The target is a penicillinase repressor from Planctomycetota, possibly a single domain of the protein.

Target sequence: MVKPSKDVTAAELAILEKLWENERATLKQLSKWLYGAETPSDIATVQKLISRLETKGFVGRNRDCWPHQFAAIVGRDELISNRLQATADELCDGTMGTLLTHLVKSAKFSSRQRKRLRKILDEMDSE

Starting nanobody, numbered sequentially along the chain: QVQLQESGGGLVQPGGSLRLSCAASGTGFYFHLAGWYRQAPGKERELVASISRNGNVDYAESVEGRFTISRDNVKNTLYLQMNSLKPEDTAMYYCRDIFRNSWGQGTQVTVSS

This is the structural model for those sequences.
Amino acid sequence: MVKPSKDVTAAELAILEKLWENERATLKQLSKWLYGAETPSDIATVQKLISRLETKGFVGRNRDCWPHQFAAIVGRDELISNRLQATADELCDGTMGTLLTHLVKSAKFSSRQRKRLRKILDEMDSE
Amino acid sequence: QVQLQESGGGLVQPGGSLRLSCAASGTGFYFHLAGWYRQAPGKERELVASISRNGNVDYAESVEGRFTISRDNVKNTLYLQMNSLKPEDTAMYYCRDIFRNSWGQGTQVTVSS
Repeated sequence: MVKPSKDVTAAELAILEKLWENERATLKQLSKWLYGAETPSDIATVQKLISRLETKGFVGRNRDCWPHQFAAIVGRDELISNRLQATADELCDGTMGTLLTHLVKSAKFSSRQRKRLRKILDEMDSE
Repeated sequence: QVQLQESGGGLVQPGGSLRLSCAASGTGFYFHLAGWYRQAPGKERELVASISRNGNVDYAESVEGRFTISRDNVKNTLYLQMNSLKPEDTAMYYCRDIFRNSWGQGTQVTVSS
């Protein structure tokens, strides 16, 4: 591994998905949504995962209310881009173009998907 | 790293209007809960208005009906329209991205006759 990754674990992603769906939440709410319960053990698990996500910069905290509320400050698109860049760094010498070329050669796209992709590329050229 | 820059402050007469702007730097950033705060000389910083990701707004009682918070997600800019200004509104105004705990440097609003 050439450099550290800001990837999330499956458990951390589950928290992010709840935060994307619900705008914001307390630890108690997350515990109930993820584990069906608000036991001290479940809440402690959520607190640990939230703390890791905060350190990674994916989750923010509103300290102006009690209990504290948490929100995902990184969207799904940004997480996808971060994951793709990490893959390019590991397998493609850091080159996103190489990763994209491989994906295009190996993927099957519908006619609509190809038209949308061409439009996105055309808009990049006109910038 | 998100940077916030306020503008639009100035000197205005009582009953006048100002529109504050807060530009957020950075590609792909999205305000989840954003707010305008103010701090008058000798007082603590207080929340004036906030707007959530879903567009829900909240106002301090002292400004409700006179101030309007809004945002432009394309320009990534937060606004505060201030109407019917009073001398009591004189303060340094700050924008804040609440969940990131990021503050701007502030813009001075002075309401005097």

All structures and binding effects described here were predicted by computation, and none was measured.

## Step 1: Y30I

Y30I, in the binder's CDR1, left predicted affinity about unchanged. Neither tyrosine nor isoleucine made a consistent contact with the target, so exchanging the aromatic ring for a branched aliphatic side chain had little to disturb. The starting design remained the baseline, the best design so far and the parent of the next variant.

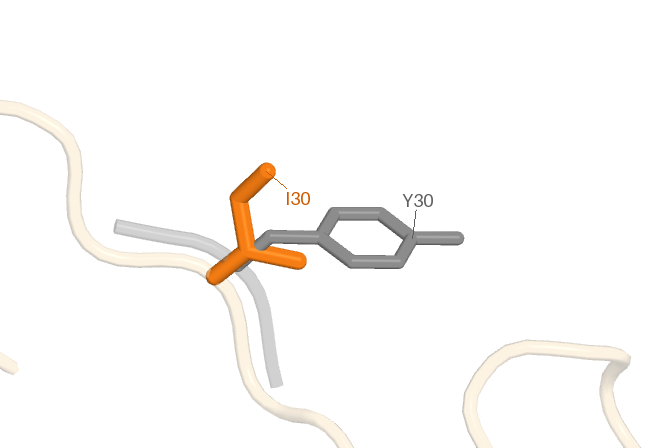
Y30I is shown with no target residue near enough to draw; in all close-ups the old side chain is gray, the new one orange and target residues blue. Throughout, dashed lines are the polar contacts of just the one model drawn; the text follows the consensus of the predictions, so the two can differ.

## Step 2: F99L

The CDR3 mutation F99L gave a poorer predicted binder and was discarded. F99 had nestled against target R24 and the strand residues G60, R61, N62, Q69, F70 and A71, with a backbone-to-backbone hydrogen bond to R61. With leucine, the complex could not be modelled reliably. Leucine is also hydrophobic, but it is smaller and lacks a flat ring, so it probably covered this surface less well.

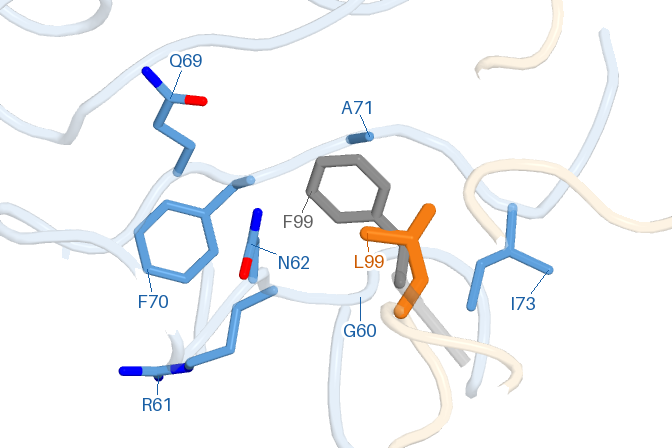
F99L is shown with target G60, R61, N62, Q69, F70, A71 and I73.

## Step 3: N54R

In CDR2, N54R made no real difference to predicted binding. N54 had formed a hydrogen bond with target E23. Arginine lay against that glutamate, formed a salt bridge and a backbone hydrogen bond with it, and also bonded to the backbone of target E21. The cost of desolvating and ordering a long, charged side chain may have cancelled these gains. The baseline kept N54.

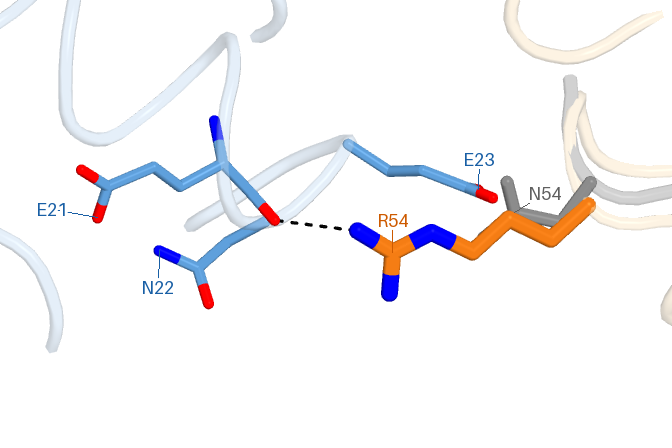
N54R is shown beside target E21, N22 and E23.

## Step 4: F99Q

F99Q, in CDR3, was predicted to weaken binding greatly and was dropped. The broad contact between phenylalanine and the target's strands gave way to a model with no dependable binding arrangement. Glutamine lacks the ring and is also polar, which makes it costly to bury without hydrogen-bond partners. That could explain why it fared worse than leucine.

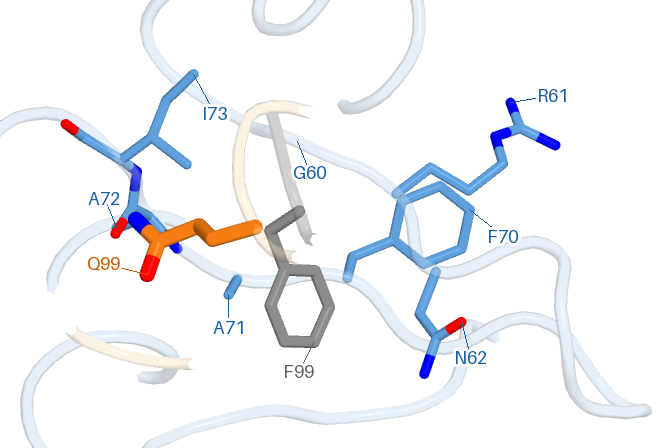
The F99Q variant is laid onto the baseline pose, with target G60, R61, N62, F70, A71, A72 and I73.

## Step 5: I98E

Predicted affinity was lower with I98E, also in CDR3. Isoleucine had rested against target N62, whereas the glutamate variant could not be placed on the target with confidence. The mutation likely removed useful nonpolar contact, and it may also have brought a negative charge too near target D64. I98 was retained.

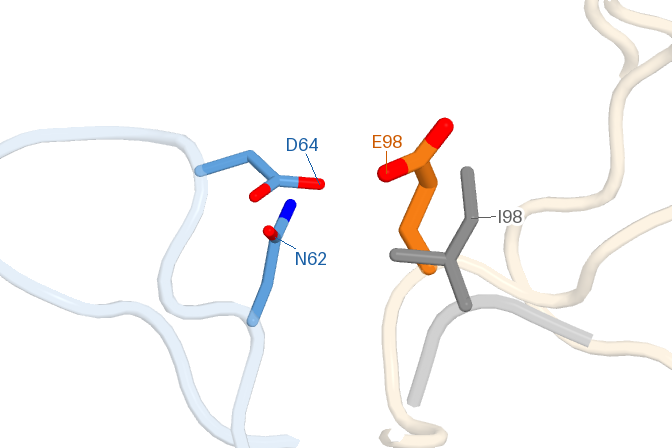
I98E is shown with target N62 and D64.

## Step 6: N54K

The CDR2 variant N54K was predicted to bind about as well as the baseline, which stayed in place. Lysine lost the side-chain hydrogen bond that asparagine had made to target E23, but leaned on that residue and bonded to it through the binder's backbone. As with arginine, a positive charge beside this glutamate brought no net benefit.

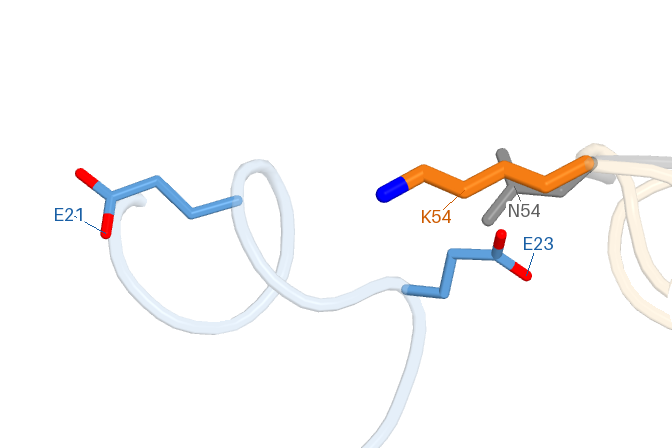
N54K is shown next to target E21 and E23.

## Step 7: H32Q

H32Q, in CDR1, was predicted to strengthen binding and became the new baseline. Histidine had touched target I73 and formed a hydrogen bond with the backbone of A72. Glutamine instead bonded to the backbone of target E23 and sat against E23 and A71. Binder N54 also gained close contact and a backbone hydrogen bond with E23. Removing the ring may have let both binder loops settle more snugly around this part of the target.

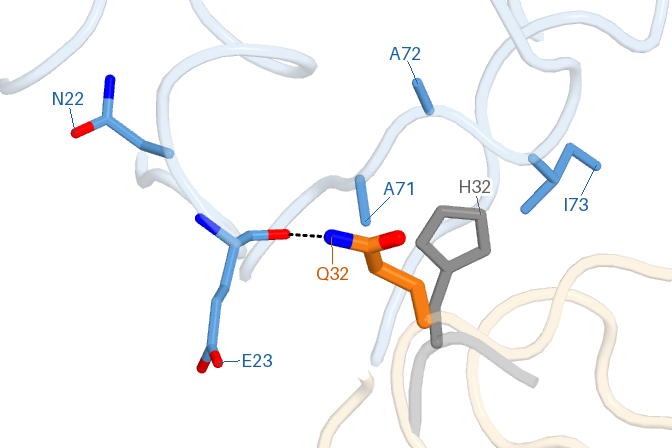
H32Q is shown among target N22, E23, A71, A72 and I73.

## Step 8: R53S

With R53S in CDR2, predicted affinity held roughly steady. In this baseline the arginine only grazed target E23. Serine formed a hydrogen bond with E23, while binder N54 lost its close packing against the same residue. The long, positive side chain therefore seemed dispensable, but its replacement offered no advantage and was not adopted.

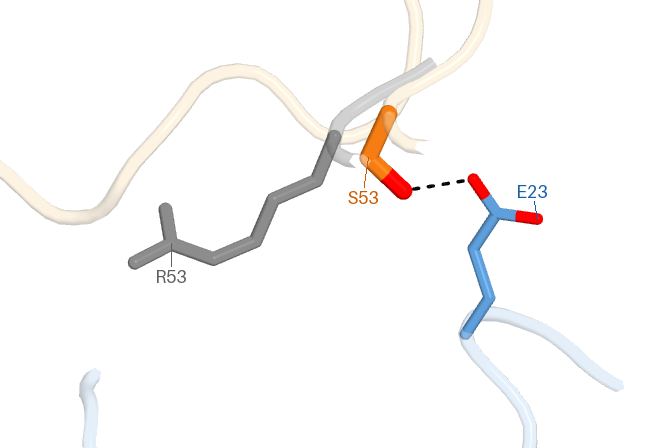
R53S is shown with target E23.

## Step 9: R96K

R96K, at the base of CDR3, produced neither a better nor a poorer predicted binder. Lysine preserved the salt bridge that arginine had made with target D64, suggesting that either positive group could serve. Binder N54 lost its packing and backbone hydrogen bond with target E23 at no evident cost. The baseline kept R96.

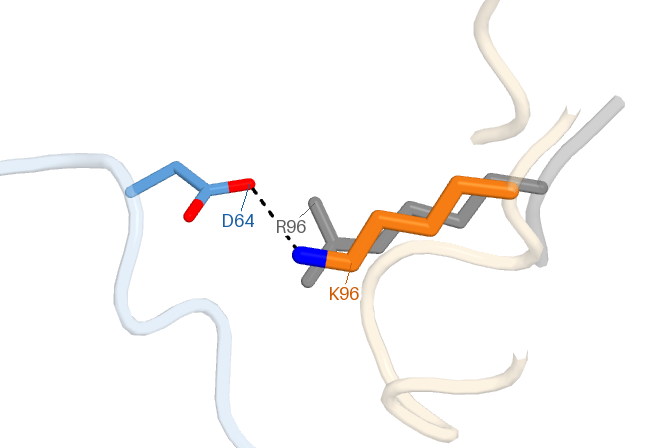
R96K is shown opposite target D64.

## Step 10: R100P

The CDR3 variant R100P was predicted to bind far worse and was set aside. Arginine had lain against target I73 and formed a hydrogen bond with its backbone. With proline, no trustworthy complex emerged. Proline cannot donate a hydrogen bond, and its ring restricts the backbone, which here could have displaced the neighbouring binder residue F99. This step could not separate lost contacts from a distorted loop.

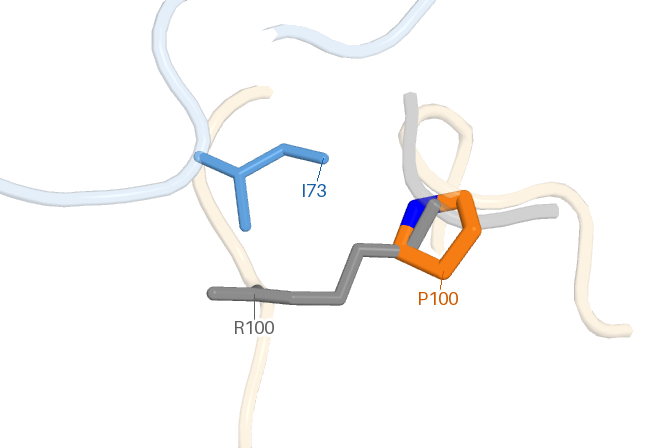
R100P is shown beside target I73.

## Step 11: S52K

S52K, in CDR2, lowered predicted affinity, so the serine stayed. S52 had formed a hydrogen bond with target E23. Lysine did not pair with that glutamate and instead placed its positive charge near target R24, while binder N54 lost its hydrogen bonds and packing with E23. Repulsion from R24 plausibly unsettled the loop.

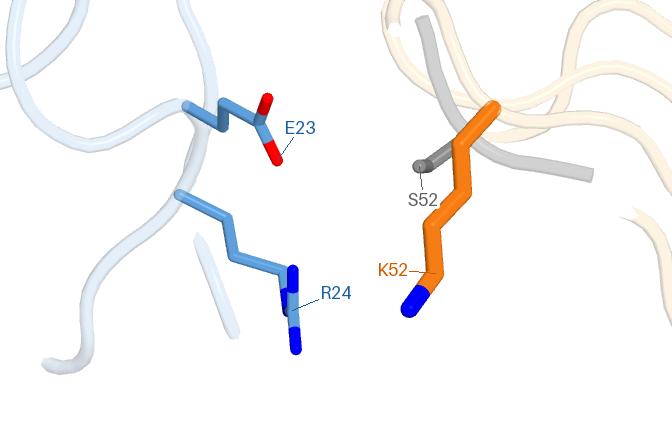
S52K is shown with target E23 and R24.

## Step 12: S52D

Aspartate at the same position, S52D, made a much poorer predicted binder and was not kept. Serine's hydrogen bond to target E23 was replaced by an uncertain placement of the whole binder. A short, negative side chain would probably have faced E23 and been repelled. With E23 and R24 side by side on the target, a charge of either sign at binder position 52 risked meeting a like charge.

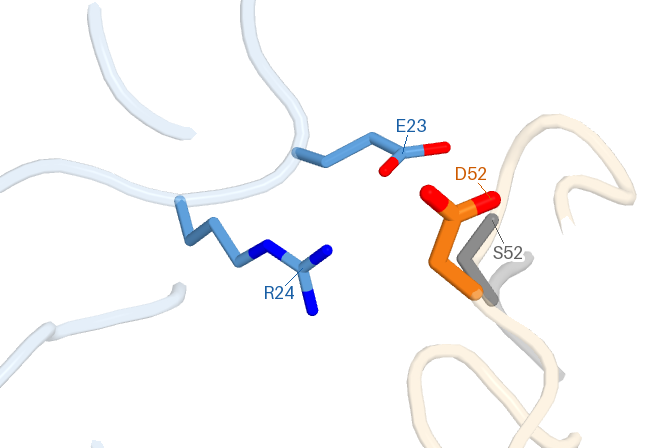
The S52D variant is laid onto the baseline pose, with target E23 and R24.

## Step 13: F99G

Predicted affinity was far lower with F99G in CDR3, and the baseline was unchanged. Glycine removed the entire side chain that had covered the target's strands, and the model found no convincing way to dock the binder. Glycine could in principle still make the backbone hydrogen bond to target R61, so that bond alone was probably insufficient. Together with leucine and glutamine, it pointed to a need for a large hydrophobic ring.

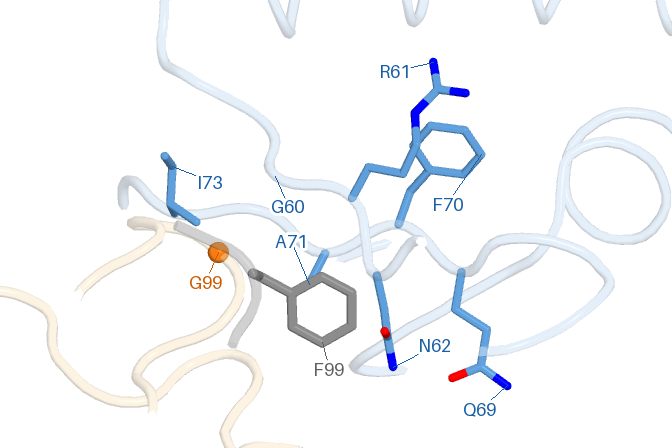
F99G is shown with target G60, R61, N62, Q69, F70, A71 and I73.

## Step 14: Q32Y

In CDR1, Q32Y was predicted to weaken binding, and the baseline kept Q32. Glutamine had fitted against target E23 and A71 and bonded to the E23 backbone. Tyrosine gave up these contacts and lay against target A72 and I73, much as the original histidine had. Both rings may have been too bulky for the spot between E23 and A71.

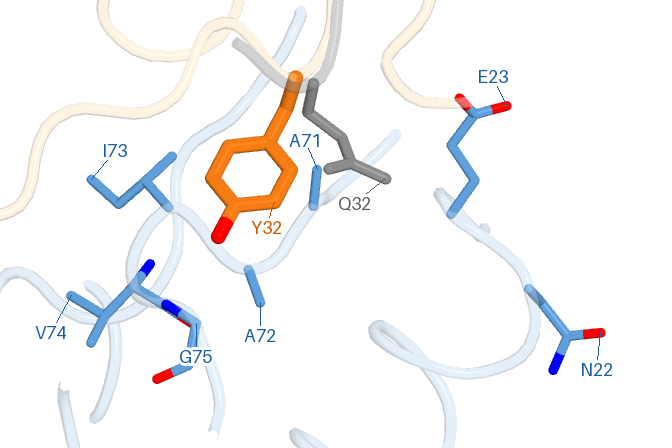
Q32Y is shown among target N22, E23, A71, A72, I73, V74 and G75.

## Step 15: Q32V

Q32V yielded a better predicted binder, which took over as the baseline. Valine kept glutamine's packing against target E23 and A71 but could not make its hydrogen bond to the E23 backbone. That bond was thus not required. A compact fit seemed to matter more at this CDR1 position, and valine may have provided it without burying an amide or ordering a flexible side chain.

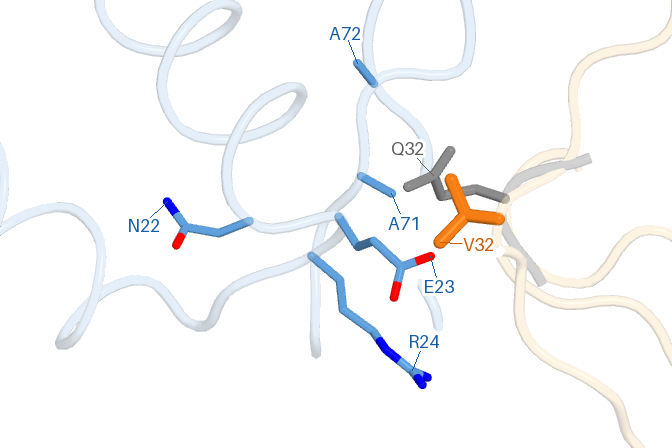
Q32V is shown among target N22, E23, R24, A71 and A72.

## Step 16: T27H

The CDR1 mutation T27H had no appreciable effect on predicted binding. Threonine had only brushed target E78, and histidine made similarly faint contact with E78 and N82. The position appeared to lie at the rim of the interface, where a larger side chain found little to hold. T27 was retained.

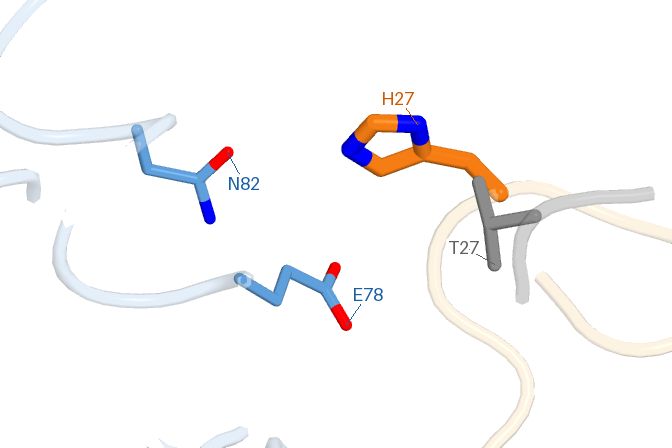
T27H is shown near target E78 and N82.

## Step 17: S52M

S52M, in CDR2, left predicted affinity much the same and was not carried forward. In the V32 baseline, serine was only marginally in touch with target E23 and R24, whereas methionine lay along R24. Tolerance of this long, neutral side chain suggested that charge, more than size, had been the problem with lysine and aspartate, although those were tested on an earlier baseline.

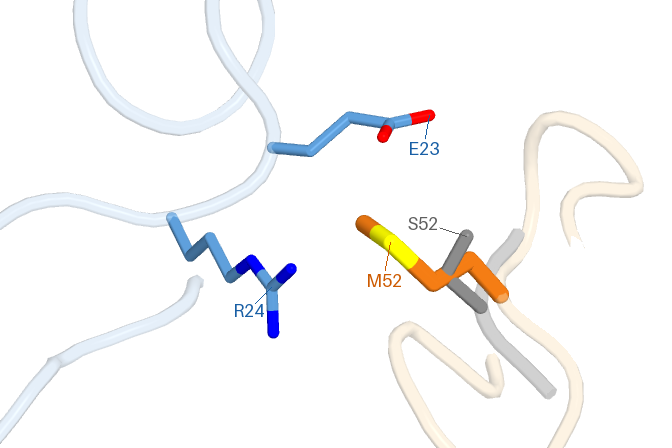
S52M is shown with target E23 and R24.

## Step 18: A34M

A34M, in CDR1, was predicted to bind better and became the baseline. Neither alanine nor methionine made a lasting contact with the target, so direct interactions did not explain the gain. Binder Y30, however, gained contact with target W20. Methionine may have filled space within the nanobody and shifted or steadied CDR1, bringing the two aromatic residues together.

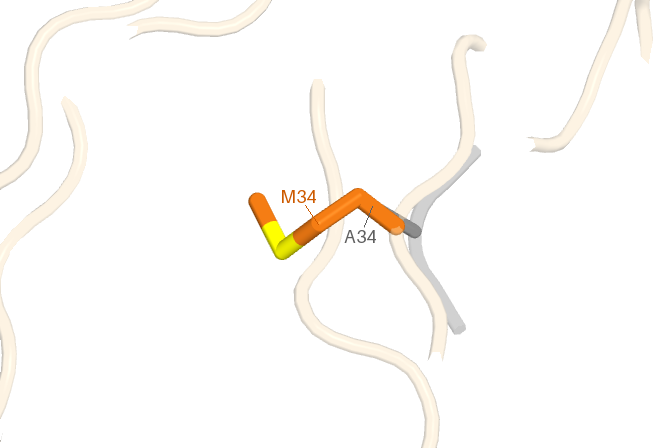
A34M is shown with no target residue close enough to be drawn.

## What the predictions favored

The best design differed from the start by H32V, reached by way of glutamine, and A34M. It was a far better predicted binder, with a confidently modelled interface.

Final sequence: QVQLQESGGGLVQPGGSLRLSCAASGTGFYFVLMGWYRQAPGKERELVASISRNGNVDYAESVEGRFTISRDNVKNTLYLQMNSLKPEDTAMYYCRDIFRNSWGQGTQVTVSS

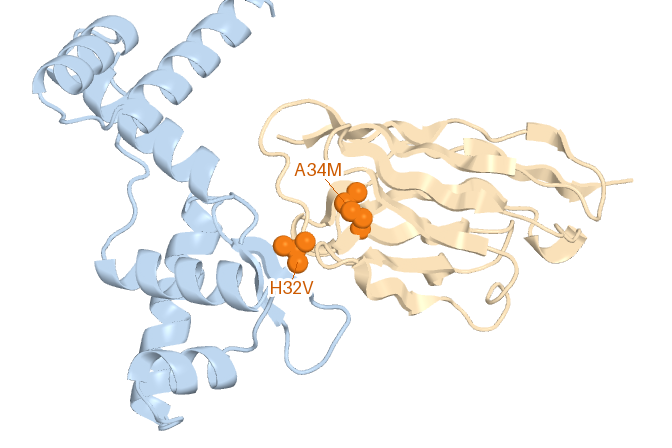
The whole final complex is shown with the target pale blue, the binder pale orange and the side chains that differ from the start as orange spheres.

The predictions favored an intact CDR3 against the target's strands. Binder F99 appeared to be the anchor, and no smaller or polar replacement matched its aromatic ring. Beside it, nonpolar I98 met target N62, and R100 held target I73 through packing and a hydrogen bond. Arginine and lysine were about equally suitable at binder position 96, opposite target D64.

In CDR1, the models preferred a small, nonpolar residue at position 32, against target E23 and A71, and methionine at position 34, probably as indirect support. Binder Y30 ended up against target W20, A72, I73, V74 and G75. The early tolerance of isoleucine there came before these contacts formed, so it did not show that the tyrosine was dispensable in the final design.

CDR2 was more permissive. Binder N54 formed hydrogen bonds with target E23, but positive replacements added no predicted affinity, and position 53 accepted serine. Position 52 was best kept neutral.

Overall, the predictions favored close shape fit over added charge, and argued against rings at binder position 32, either charge at 52, glutamate at 98, loss of the phenylalanine at 99 and proline at 100.